# Editing a nanobody against a bacterial divalent cation tolerance protein

The target is a divalent cation tolerance protein from bacteria, and the sequence shown may be a single domain of it.

Target sequence: MTDTLIVLTNLPDAATADALAARLVEARLVACVNILAPCRSVYRWQGAVERAEEIPLLMKTTAERYPALEAAIREQHPYELPEIVAVPVMRGLPAYLDWVAAETALAPTDGAPPPSAK

The binder is a nanobody (VHH), numbered sequentially along its chain rather than by an antibody scheme.

Starting design: QVQLQESGGGLVQAGGSLRLSCAASGRTSSLWFMGWFRQAPGKEREFVAAVNLKSDSTYYADSVKGRFTISRDNAKNTVFLQMNSLKPEDTAVYYCAGAEKIGRSPRSLGYDYWGKGTQVTVSS

The site combines the target's aromatic Tyr43, Trp45 and Tyr79, its acidic Asp13, Glu50, Glu54 and Glu80, and its loop prolines Pro12 and Pro78. At the start, CDR1 rests near the target's Pro78, CDR2 gathers around its Asp13, and CDR3 reaches across its aromatic rings.

Every structure here, and every gain, loss or tie, is computed rather than measured. Each step makes one binder edit to the running best.

## Step 1: Y59E

Tyr59 in CDR2 lies against the target's Asp13 and hydrogen bonds to it. Judged against the starting design, Y59E confers improved predicted binding and becomes the running best.

Glu59 makes no lasting contact with the target. Elsewhere, the binder's Arg104 gains a backbone hydrogen bond to the target's Tyr79 but leaves its Trp45, while the binder's Phe33 and Lys101 also give up contacts. The tyrosine appears dispensable, but the contacts do not explain the gain.

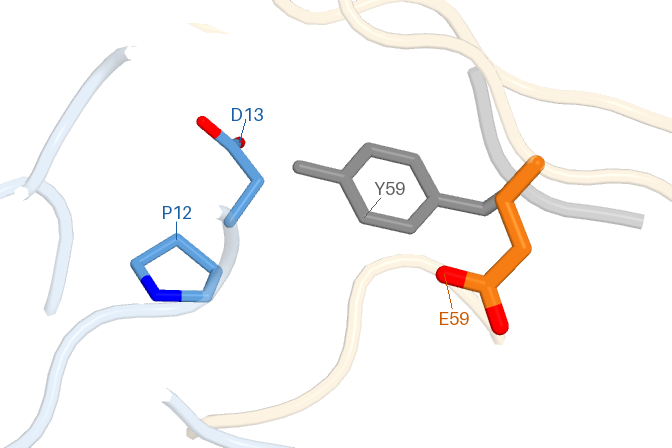
Y59E near the target's Pro12 and Asp13, with the old side chain gray, the new one orange and target residues blue. In every panel, a dashed line is a polar contact in that particular model; the description keeps to bonds found in a majority of the models.

## Step 2: R104E

Arg104 in CDR3 lies against the target's Tyr43 and Tyr79, bonds to Tyr79 through the backbone, and forms salt bridges with the target's Glu54 and Glu83. Scored against the running best, the R104E variant is predicted to bind far worse.

Glu104 retains the ring contacts and the backbone bond, but puts a negative charge beside the target's Glu54. Trading attraction for repulsion probably accounts for the loss.

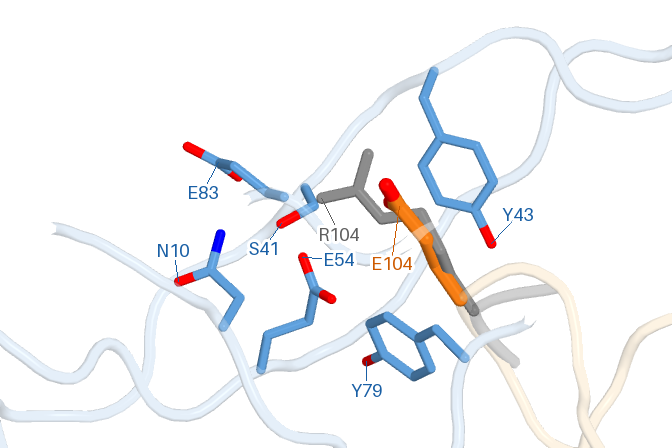
R104E with the target's Tyr43, Glu54, Tyr79 and Glu83.

## Step 3: F33W

Phe33 in CDR1 only grazes the target's Pro12 and Pro78. The predicted affinity conferred by F33W trails that of the running best by a wide margin.

Trp33 settles against the target's Pro12, but the binder's Trp32 loses touch with the target's His77, and its Ser108 no longer bonds to the target's Glu50. The larger ring may push the rest of the interface out of position.

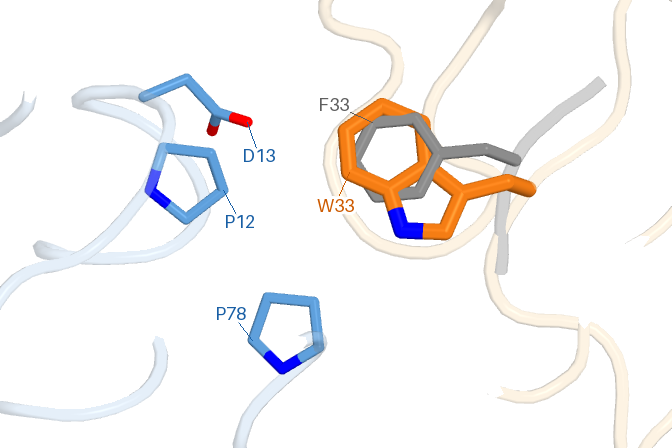
F33W beside the target's Pro12, Asp13 and Pro78.

## Step 4: K101R

Lys101 in CDR3 hydrogen bonds to the backbone of the target's His77 and runs along its Pro78, Tyr79 and Glu80. Introduced into the binder, K101R gives a predicted affinity that is roughly conserved, and lysine stays.

Arg101 reproduces these contacts, suggesting that either long, positive side chain serves. Elsewhere, the binder's Phe33 meets the target's Pro78, while its Asp112 approaches the like-charged Glu80 of the target.

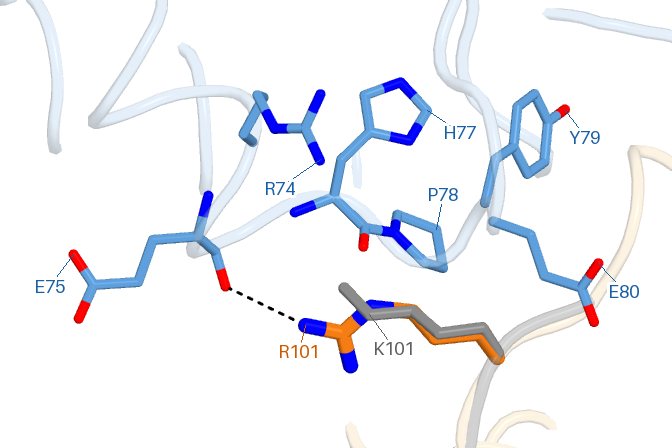
K101R along the target's His77, Pro78, Tyr79 and Glu80.

## Step 5: W32V

Trp32 in CDR1 covers the target's Gln76, His77 and Pro78, where a helix gives way to a loop. With W32V in place, the target is predicted to be engaged far worse than by the running best.

The variant has no reliable modelled pose, so its contacts cannot be read. Valine is probably too small to replace the broad indole face.

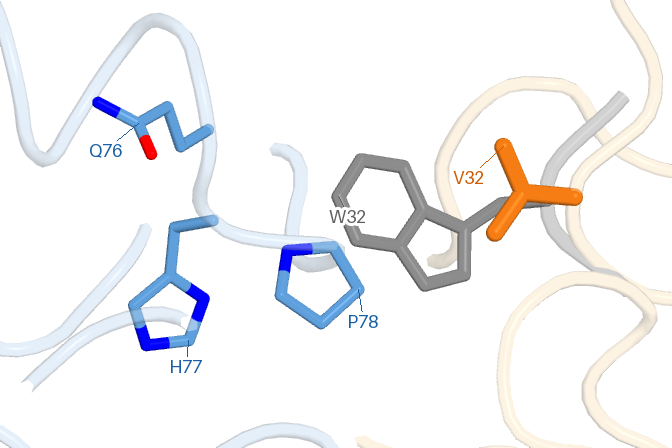
W32V with the target's Gln76, His77 and Pro78.

## Step 6: G103P

Gly103 in CDR3 makes only glancing contact with the target's Trp45, Tyr79 and Glu80. Judged against the running best, G103P confers greatly diminished predicted binding.

Pro103 rests on the target's Trp45, and several contacts appear elsewhere, but the binder's Arg104 loses its salt bridge to the target's Glu83. Proline restricts the backbone and removes its amide hydrogen, which may misalign the neighboring arginine.

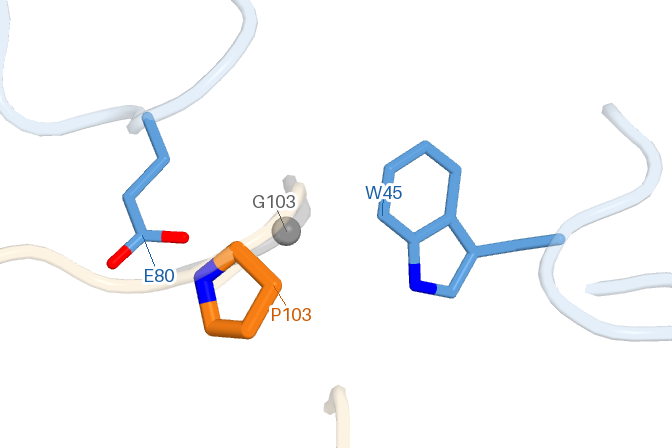
G103P near the target's Trp45 and Glu80.

## Step 7: S105A

Ser105 in CDR3 brushes the target's Tyr43, Arg51 and Ala52. The S105A variant's computed binding is judged far worse than that of the running best.

Ala105 touches the target just as lightly, and the contacts do not account for so large a drop. The serine hydroxyl may help shape the loop or suit a partly exposed position.

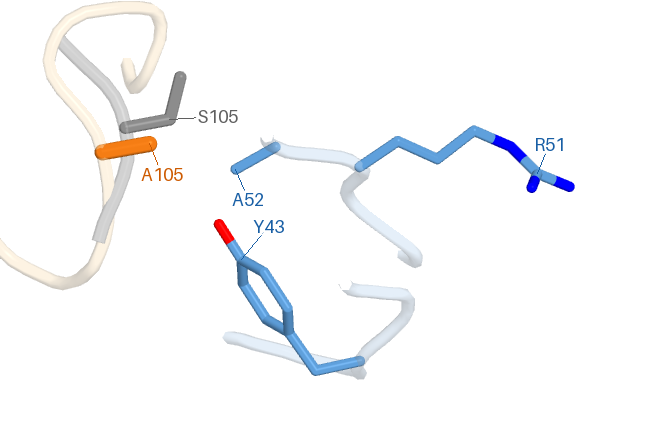
S105A beside the target's Tyr43, Arg51 and Ala52.

## Step 8: G110Y

Gly110 in CDR3 has no persistent contact with the target. The predicted affinity conferred by G110Y exceeds that of the running best, and the edit is carried forward alongside Y59E.

Tyr110 reaches the target's Trp45 and Gln46 without costing other contacts. Its ring likely helps by covering aromatic surface that glycine leaves open.

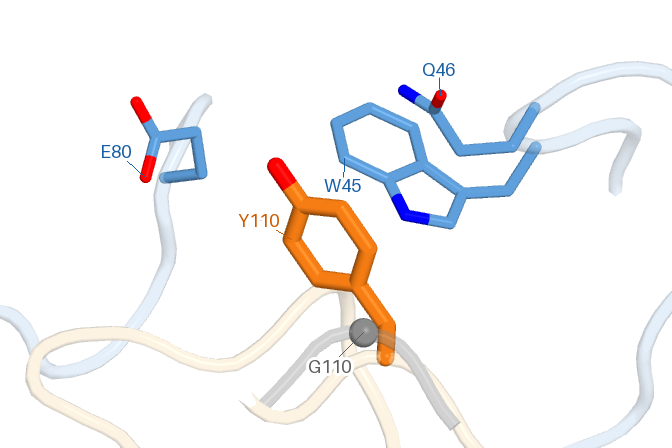
G110Y with the target's Trp45, Gln46 and Glu80.

## Step 9: I102W

Ile102 in CDR3 pairs its backbone with that of the target's Pro78 and Glu80, and sits against the target's Tyr79. Introduced into the binder, I102W gives a predicted affinity that is severely compromised.

No trustworthy pose emerges. Backbone pairing holds this position close to the target, so there is probably little room for tryptophan.

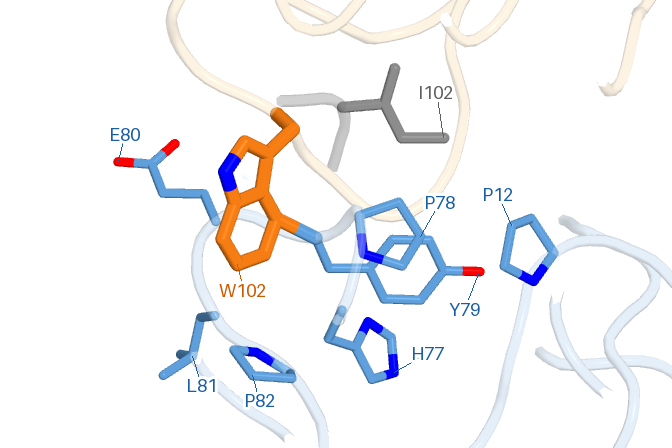
I102W amid the target's Pro12, Pro78, Tyr79 and Glu80.

## Step 10: I102V

The same Ile102, with its backbone pairing and its contact with the target's Tyr79, is now shortened by one carbon. With I102V in place, the target is predicted to be engaged far worse than by the running best.

Val102 keeps those contacts and some others appear, but the binder's Arg104 loses its backbone bond to the target's Tyr79, and its Tyr110 leaves the target's Trp45. Together with tryptophan, this suggests a closely fitted space in which isoleucine seats the loop.

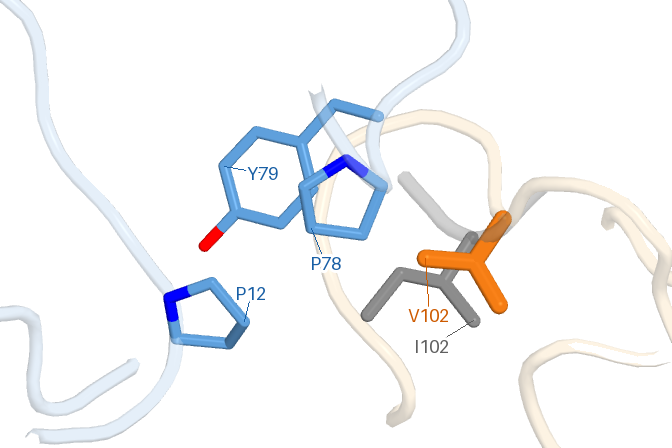
I102V near the target's Pro12, Pro78 and Tyr79.

## Step 11: R104D

The binder's Arg104 still lies on the target's Tyr43 and Tyr79 and pairs with its Glu54 and Glu83. Judged against the running best, R104D confers sharply diminished predicted binding.

The complex cannot be modelled with confidence. Aspartate likely suffers the same repulsion as glutamate, with less length to lay along the rings.

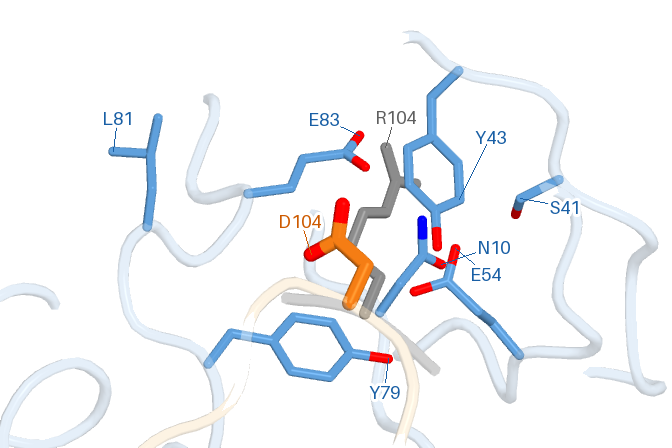
R104D among the target's Tyr43, Glu54, Tyr79 and Glu83.

## Step 12: G103S

The binder's Gly103 still only skims the target's Trp45, Tyr79 and Glu80. Scored against the running best, the G103S variant is predicted to bind better, and the edit joins Y59E and G110Y.

Ser103 sits against the target's Trp45 and hydrogen bonds to its Glu50, while the binder's Arg104 fits more closely against the target's Glu54. Proline also reaches the tryptophan, so serine's advantage probably lies in adding a hydroxyl without locking the backbone.

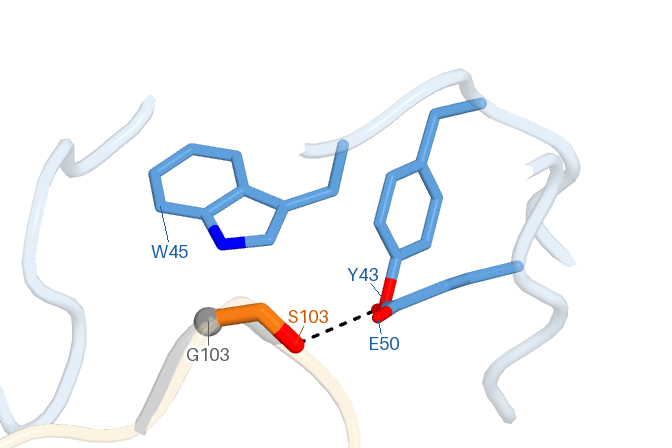
G103S with the target's Tyr43, Trp45 and Glu50.

## Step 13: Y110K

The binder's Tyr110 now contacts the target's Glu80 as well as its Trp45 and Gln46. The predicted affinity conferred by Y110K falls far below that of the running best.

Lys110 merely grazes the target's Trp45, Gln46 and Glu50, and forms no salt bridge. As with glycine, the missing ring surface seems to matter, and a positive charge near acids does not replace it.

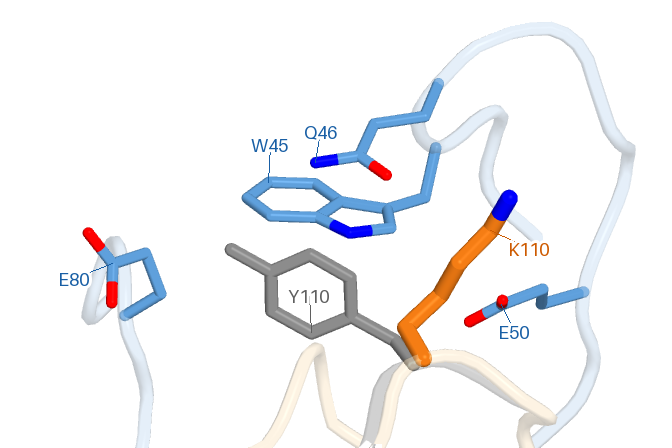
Y110K near the target's Trp45, Gln46, Glu50 and Glu80.

## Step 14: F33R

In the running best, the binder's Phe33 rests on the target's Pro12. Introduced into the binder, F33R gives a predicted affinity that is badly compromised.

The variant yields no dependable pose. Arginine may be too long and polar for a spot beside prolines, and tryptophan's result suggests that size matters too.

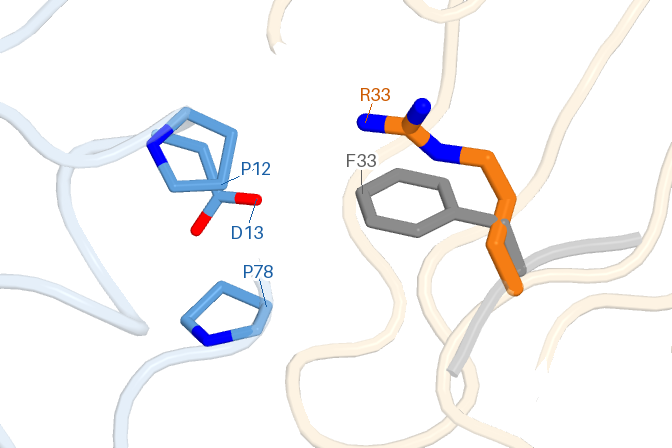
F33R beside the target's Pro12, Asp13 and Pro78.

## Step 15: R104I

The binder's Arg104 lies against the target's Tyr43, Glu54 and Tyr79, with its salt bridges intact. With R104I in place, the target is predicted to be engaged far worse than by the running best.

The modelled pose is too uncertain to interpret. Isoleucine carries no repelling charge, so the substitutions here together suggest a need for arginine's positive charge and reach.

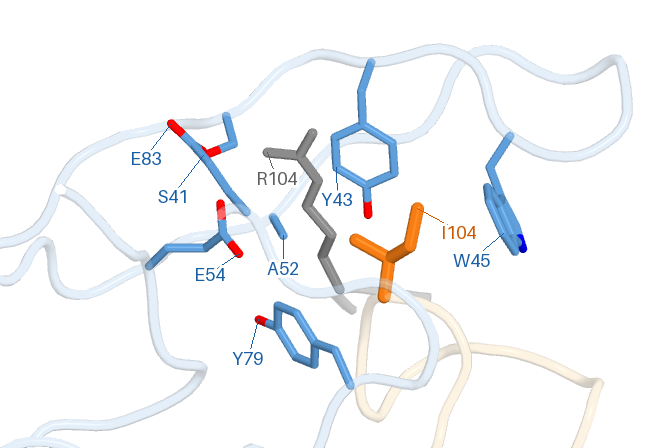
R104I with the target's Tyr43, Trp45, Glu54, Tyr79 and Glu83.

## Step 16: S105N

The binder's Ser105 now sits against the target's Ala52. Judged against the running best, S105N confers diminished predicted binding.

Asn105 hydrogen bonds to the backbone of the target's Arg51, but the binder's Arg104 eases away from the target's Glu54, and its Tyr110 from the target's Glu80. The larger amide may displace the loop. Alongside alanine, it suggests a position that prefers a side chain both small and polar.

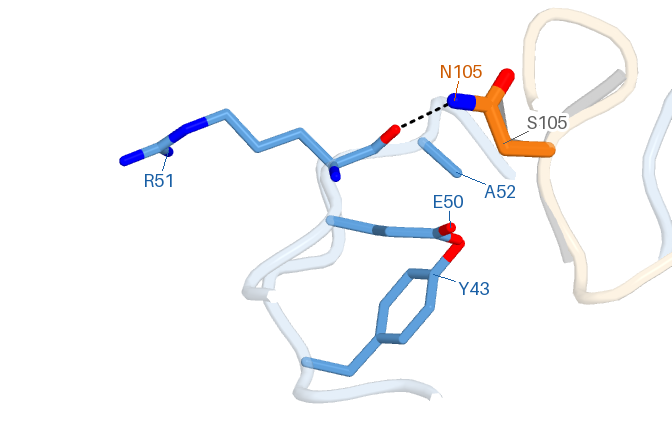
S105N near the target's Tyr43, Glu50, Arg51 and Ala52.

## The resulting design

The overall best carries Y59E, G103S and G110Y. It is predicted to bind far better than the start, with a confidently modelled interface.

Final design: QVQLQESGGGLVQAGGSLRLSCAASGRTSSLWFMGWFRQAPGKEREFVAAVNLKSDSTEYADSVKGRFTISRDNAKNTVFLQMNSLKPEDTAVYYCAGAEKISRSPRSLYYDYWGKGTQVTVSS

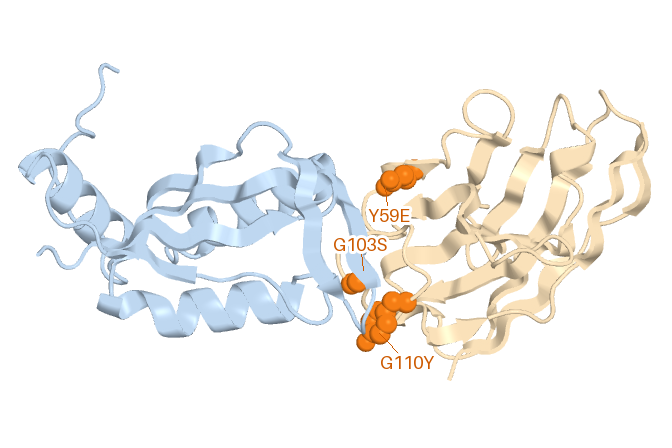
The whole final complex, with the target pale blue, the binder pale orange and side chains that differ from the start as orange spheres.

## What this target wants from a binder

The predictions favor a closely fitted CDR3. They want arginine at binder position 104, lying along the target's Tyr43 and Tyr79 and pairing with its Glu54 and Glu83. Isoleucine suits position 102, where the backbones pair, and either lysine or arginine suits 101. Serine at 103 and tyrosine at 110 share the target's Trp45, with the serine also bonding to its Glu50. Serine is also preferred at 105.

In CDR1, the predictions favor tryptophan at 32 over the target's His77 and Pro78, and phenylalanine at 33 by its Pro12. CDR2 meets the target's Asp13 through Asn52, Ser55 and Ser57, which remain untested. Glutamate is preferred to tyrosine at binder position 59, for unclear reasons.

The computed results argue against acidic or aliphatic residues at 104, proline at 103, resizing 33 or 102, and removing the rings at 32 or 110. They also discourage chasing a new contact that unsettles existing ones.